# Editing a minibinder against SepF

The target is cell division protein SepF from Euryarchaeota.

Target sequence: MPKWFSKSSEDAGSKLDEYKEIDLSEYEMENDVRMYVKFGKISEINEIPTVKREIFEGNIVIIDISLLKNDEIVMKRLLRELKMIVEDINGDIAGVGENYIVVTPKSIKIDRNKLFGGRI

Starting binder sequence: SDEKEREEIREIIRLIGRILVKQYLKKNPKPTKKEKESFALKYAKVFYKAFKIIIDEEFTKEQKKGFLRFAIKEILEVFEEEQ

Predicted complex (target, then binder):
Amino acid sequence: MPKWFSKSSEDAGSKLDEYKEIDLSEYEMENDVRMYVKFGKISEINEIPTVKREIFEGNIVIIDISLLKNDEIVMKRLLRELKMIVEDINGDIAGVGENYIVVTPKSIKIDRNKLFGGRI
Amino acid sequence: SDEKEREEIREIIRLIGRILVKQYLKKNPKPTKKEKESFALKYAKVFYKAFKIIIDEEFTKEQKKGFLRFAIKEILEVFEEEQ
Repeated sequence: MPKWFSKSSEDAGSKLDEYKEIDLSEYEMENDVRMYVKFGKISEINEIPTVKREIFEGNIVIIDISLLKNDEIVMKRLLRELKMIVEDINGDIAGVGENYIVVTPKSIKIDRNKLFGGRI
Repeated sequence: SDEKEREEIREIIRLIGRILVKQYLKKNPKPTKKEKESFALKYAKVFYKAFKIIIDEEFTKEQKKGFLRFAIKEILEVFEEEQ
């Protein structure tokens, strides 16, 4: 359970206080979203076709690679397979931090210019 | 750690947020403040659903509000940067 989401005090956070005016009483998912963001925690290479299917359907996929990242052979194969998928559909792929890969669908390119000090 | 995880989640939200905002601005090049807030809330809910799977735990109502507020902030900052 992420503790940093549960802090009600938000100690003097001025920008976050501005968003208190937004009505949060109902948290419904809207059906008019044209591009979904999907998440998967990958444990083995045979799960790649599921990622391919989501991307072909026009969705962005966030892949948690934490279970595989320490296996150099598996990670090299994973990255090769994902890059081939992305090239076939004219999408894009980028790593985020140590544990995540983001894969985008047809004609969606990832802007690698960092807004604040970091690099992807 | 929690701090590192939060930073990674922020980077994901911003990365994807730039894609979503750029596409939105192509169709709606001068959105009002209310329109930007509505867009940000809509996609904060999408991010919430996605990241709830990562955490694999039940969120309290306050934790959900905290996440939504966090994601809204990041998406609105992307709007400022793209304009």

All structures and changes in binding described here are computed predictions, not measurements.

## K27E

Q: Binder K27, in helix 1, sits near the positively charged target residue R34. How would K27E change the binder's engagement with the target?

A: It is predicted to strengthen engagement. E27 forms a salt bridge with R34, and turning repulsion into attraction likely outweighs the loss of a hydrogen bond from binder E57 to the target's M1 backbone. This variant becomes the parent sequence, the design on which further edits are made.

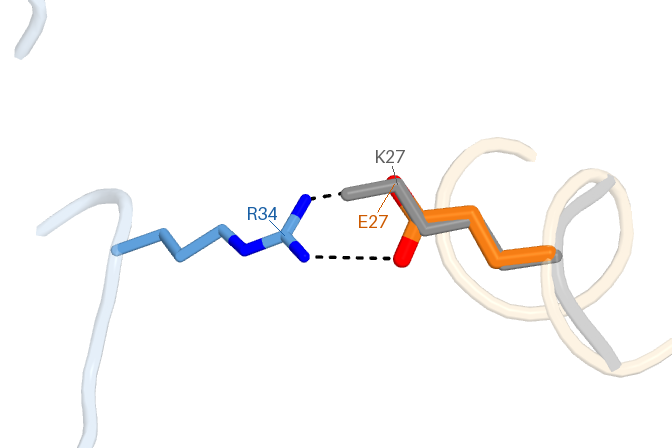
K27E beside target R34, with the old side chain in gray, the new one in orange and target residues in blue. The close-ups each come from a single predicted structure, whose polar contacts are dashed; the discussion ignores those that don't recur across predictions.

## L41V

Q: Binder L41, in helix 2, rests against target I22 and L24. How should the L41V variant rank against the parent sequence?

A: The two are about level in predicted binding. V41 keeps L24 and trades I22 for target Y27, so one hydrophobic contact may simply stand in for another. The edit is not kept.

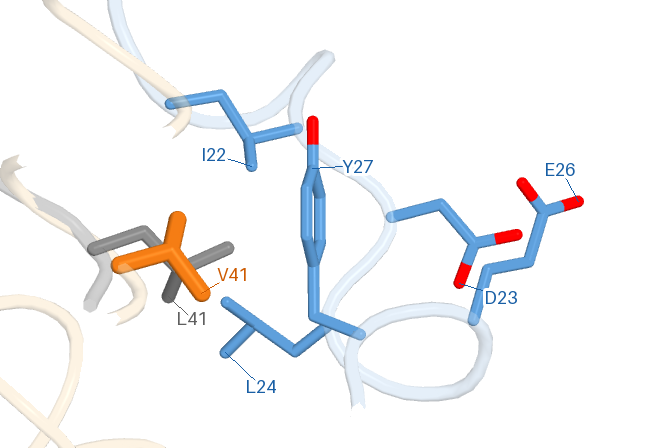
L41V with target I22, L24 and Y27 and their neighbors.

## L15E, G66Y and F67P

Q: Binder L15, in helix 1, lies against target V102 and I110. In helix 3, G66 grazes target F5 and S8, while F67 contacts F5. How do L15E, G66Y and F67P together change affinity?

A: Predicted affinity falls sharply, and the binder can no longer be placed reliably on the target. Each edit is suspect: glutamate brings charge to a hydrophobic patch, tyrosine adds bulk where there was no side chain, and proline disrupts helices. Their effects cannot be separated, and all are dropped.

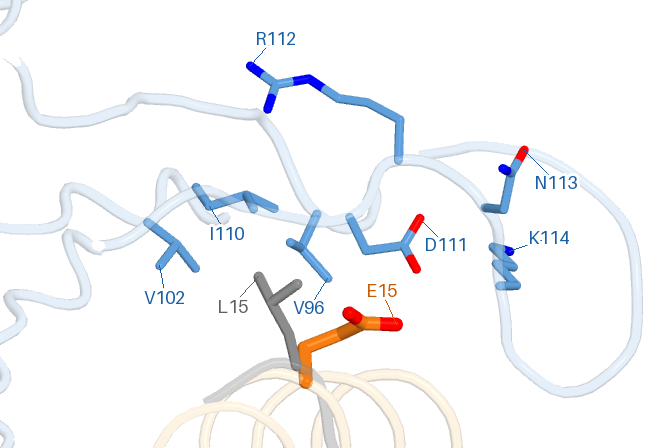
L15E amid target residues including V96, V102 and I110.

## I12V

Q: Binder I12, in helix 1, nestles against I62, V96 and Y100 on the target's strands. How would I12V affect engagement?

A: It weakens engagement in the prediction. V12 reaches the same residues, but with one carbon fewer it probably fills the space between them less well. The parent sequence keeps I12.

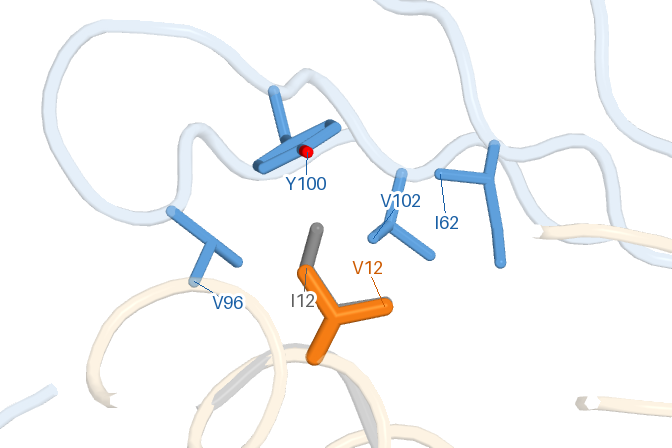
I12V with target I62, V96, Y100 and V102.

## F59I

Q: Binder F59, in the loop between helices 2 and 3, has no lasting contact with the target. Where should the F59I variant rank?

A: It is expected to bind about as well as the parent sequence. I59 also stays clear of the target, which likely explains the indifference, and contacts shift only around target M1 and P2. F59 stays.

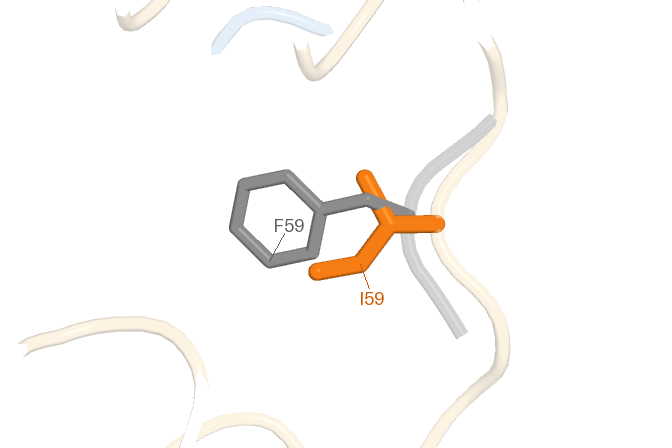
F59I, with the old binder overlaid on the new pose and no target residue near enough to draw.

## K4R, E5A and E8V

Q: In binder helix 1, K4 makes a salt bridge with target E98, and E5 brushes target Y100. Binder E8 lies against target G97 and Y100 and hydrogen-bonds to N99 and the E98 backbone. What do K4R, E5A and E8V do to affinity?

A: They lower the predicted affinity. R4 and A5 make no steady contact, and V8 retains only Y100. Losing the polar links to this target loop is a plausible cause, though no single edit can be blamed. None is carried forward.

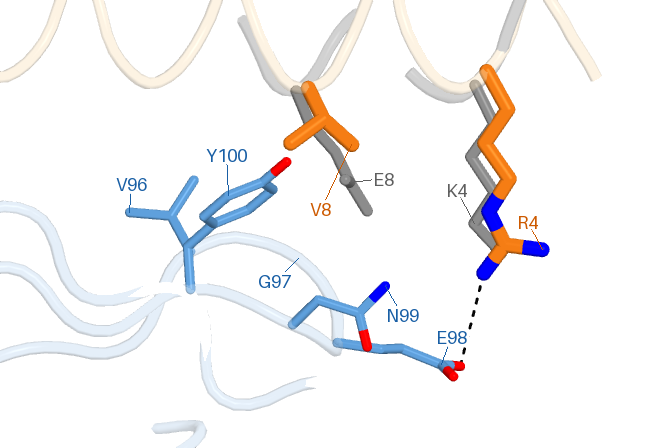
E8V and K4R beside the target stretch from V96 to Y100.

## Q63Y

Q: Binder Q63, in helix 3, touches target M1. How would Q63Y change engagement?

A: Modelled engagement strengthens. Y63 has no steady target contact in this model, so its own contacts do not explain the gain. Binder L41 and K45 now meet target Y27, while binder I72 leaves target Y19, which may reflect a small shift in fit. Q63Y joins the parent sequence.

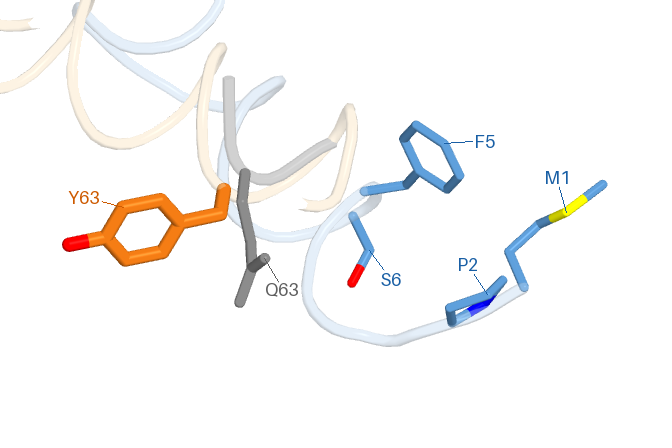
Q63Y near target M1, P2, F5 and S6.

## S38K, K49N and F51L

Q: In binder helix 2, S38 skims target Y27, K49 forms a salt bridge with target E30, and F51 leans on target F39 and I62. How should a variant with S38K, K49N and F51L rank?

A: It ranks above the parent sequence in predicted binding. K38 and N49 hold no steady contact here, and L51 keeps only F39. However, binder I53, I54 and I55 gain contacts with target F39, Y100 and F5, respectively. The smaller leucine might let these neighbors settle closer, but the credit belongs to the set. All three edits are kept.

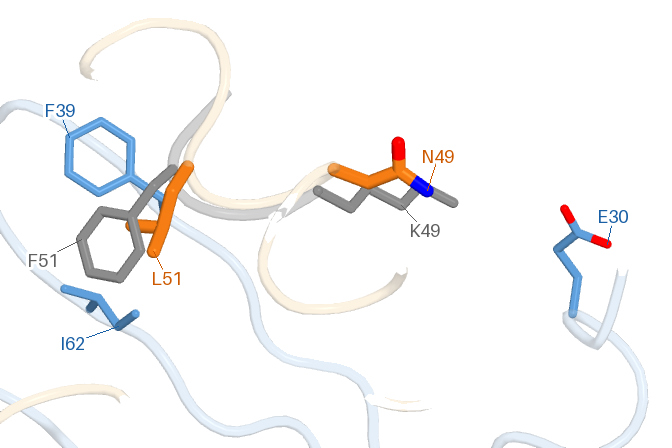
F51L and K49N with target E30, F39 and I62.

## V46I

Q: Binder V46, in helix 2, sits against target V33 and V37. How does V46I change affinity?

A: Predicted affinity drops steeply. I46 keeps both partners and adds target M29, but binder Y43, A50 and I55 lose contacts with target V33, K38 and F5, respectively. The site is probably so snug that one extra carbon displaces the surrounding interface. V46 remains.

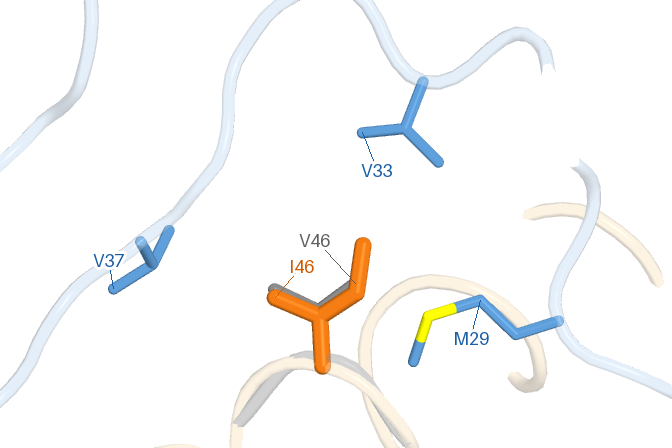
V46I with target M29, V33 and V37.

## K38A

Q: Binder K38, in helix 2, makes no regular contact with the target. How would K38A alter engagement?

A: Computed engagement is essentially unchanged. A38 makes no regular contact either, though some contacts elsewhere shift. This suggests that the lysine side chain contributed little to the gain from S38K, K49N and F51L. The parent sequence retains K38.

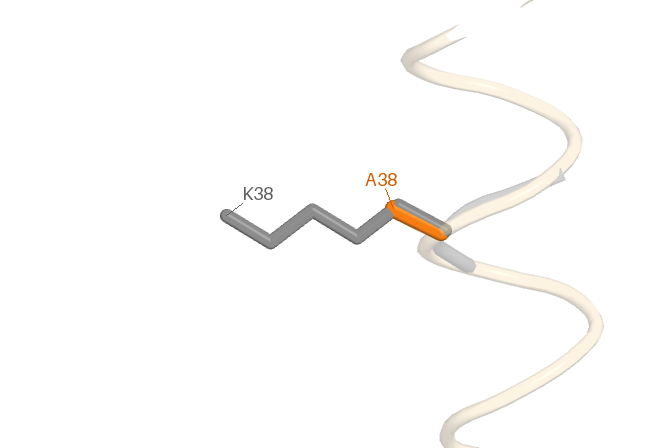
K38A, with the old binder superimposed on the new pose and no target residue within drawing range.

## K33P

Q: Binder K33, at the start of helix 2, forms a salt bridge with target E18. How should the K33P variant rank?

A: It comes out about level with the parent sequence in predicted binding. P33 has no steady target contact, and binder I55 lets go of target F5. The salt bridge appears dispensable, and proline is often tolerated in a helix's first turn. The edit is not adopted.

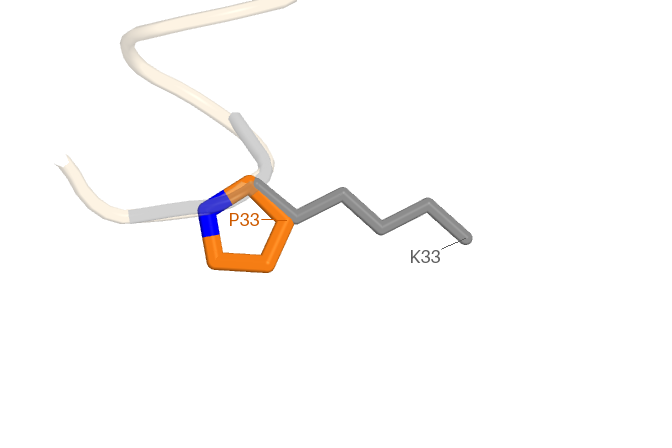
K33P, with the old binder overlaid on the new pose and no target residue close enough to show.

## V46F

Q: Binder V46 still lies against target V33 and V37. How does V46F change affinity?

A: It greatly lowers predicted affinity, and no dependable bound arrangement emerges. There are no new contacts to trust, but the result agrees with V46I: this site seems to lack room for anything larger than valine. V46 is retained.

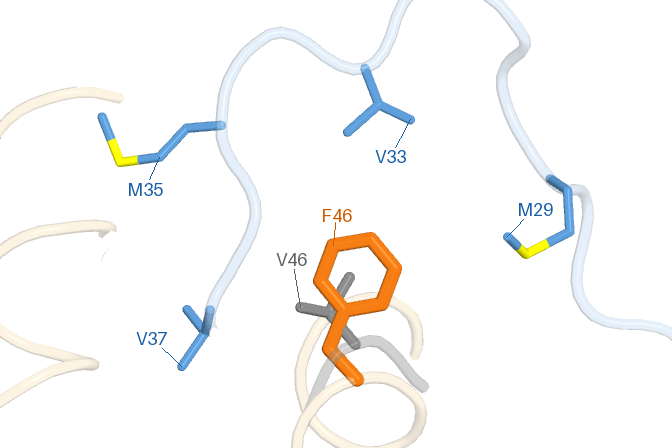
V46F with target M29, V33, M35 and V37.

## R6K

Q: Binder R6, in helix 1, lies along target W4 and hydrogen-bonds to target S8. How would R6K change engagement?

A: Predicted engagement stays about the same. K6 keeps W4 but loses the bond to S8, while binder Y63 gains a hydrogen bond to the target's P2 backbone. Either long, positive side chain seems able to cover the tryptophan. R6 stays.

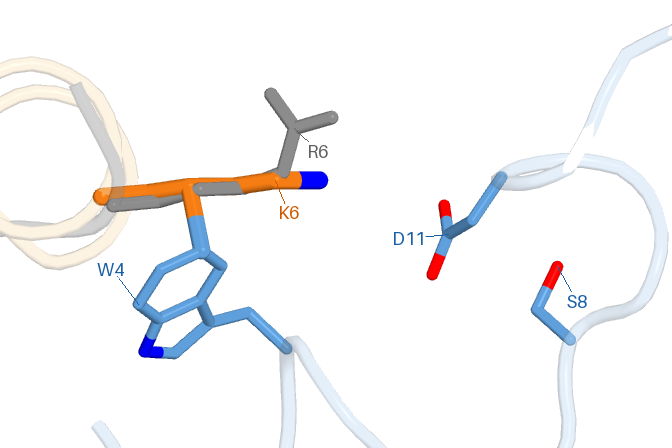
R6K with target W4, S8 and D11.

## L20Y

Q: Binder L20, in helix 1, only just reaches target M35. Where should the L20Y variant rank?

A: It ranks far above the parent sequence in predicted binding. Y20 lies against target M35 and V37 and hydrogen-bonds to the M35 backbone. The ring probably fills space that leucine left open, while the hydroxyl finds a polar partner. The gain comes even though binder I19 loses target I60 and binder I54 loses target Y100. L20Y enters the parent sequence.

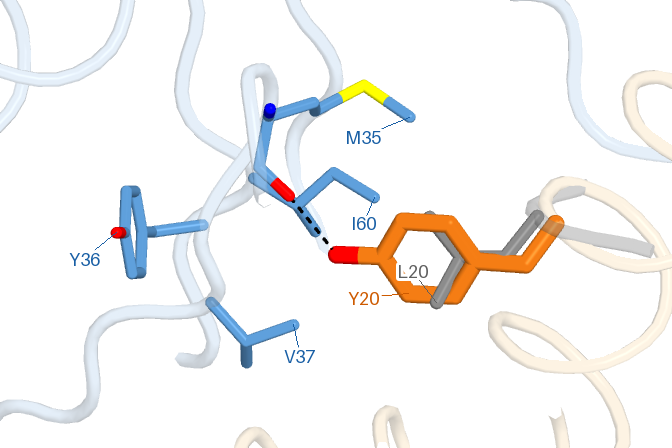
L20Y with target M35, Y36, V37 and I60.

## F67I

Q: Binder F67, in helix 3, rests on target F5. How does F67I change affinity?

A: Predicted affinity is much lower. I67 still touches F5, but binder I16 loses target V102 and binder K42 loses target V33. Branched isoleucine may be a poor substitute for a flat ring against F5, or may disturb the packing of the binder's own helices. F67 is kept.

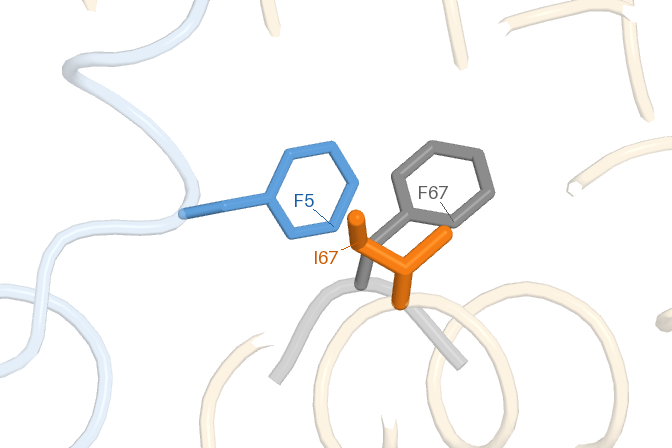
F67I beside target F5.

## Q23M

Q: Binder Q23, in helix 1, lightly touches target M35 and I108. How would Q23M change engagement?

A: It leaves predicted engagement about unchanged. M23 makes fuller contact with M35, but this hydrophobic addition apparently contributes little. The parent sequence keeps Q23.

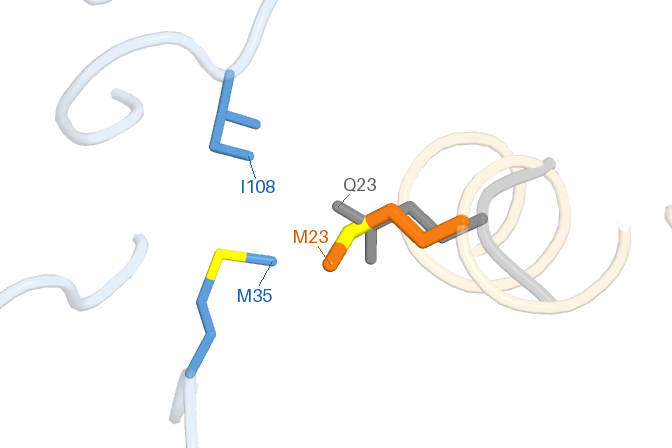
Q23M with target M35 and I108.

## What this target wants from a binder

The best design carries L20Y, K27E, S38K, K49N, F51L and Q63Y. It is predicted to bind far better than the starting binder, with a confidently modelled interface.

Final binder sequence: SDEKEREEIREIIRLIGRIYVKQYLKENPKPTKKEKEKFALKYAKVFYNALKIIIDEEFTKEYKKGFLRFAIKEILEVFEEEQ

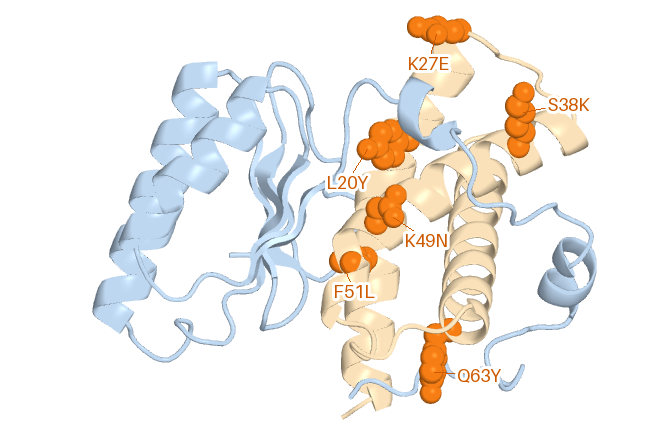
The final complex, with the target in pale blue, the binder in pale orange and side chains that differ from the start as orange spheres.

The predictions favor a closely fitted hydrophobic face against the target's strands. In helix 1, binder I12, L15 and I16 cover target V37, I60, I62, V96, Y100, V102 and I110, and isoleucine is preferred to valine at binder position 12. Tyrosine at position 20 gives the clearest gain, combining a ring against target M35 and V37 with a backbone hydrogen bond.

In helix 2, the predictions favor valine at position 46, against target V33 and V37, while binder L51, I53 and I54 gather around target F39. In helix 3, they favor phenylalanine at position 67, against target F5. Tyrosine is preferred to glutamine at position 63, and in the final model it touches target F5 and S6.

Among polar residues, the predictions support keeping binder K4 and E8 by the target's E98 loop, although these were tested only in combination. They also favor glutamate over lysine at position 27, near target R34, though that salt bridge is not evident in the final model. The substitutions tried singly at binder positions 6, 23, 33, 38, 41 and 59 make little predicted difference.

The edits to avoid, by these predictions, are those that enlarge binder V46, shrink I12 or remove the ring of F67. Combining a charge at position 15 with bulk at 66 and proline at 67 is also strongly disfavored.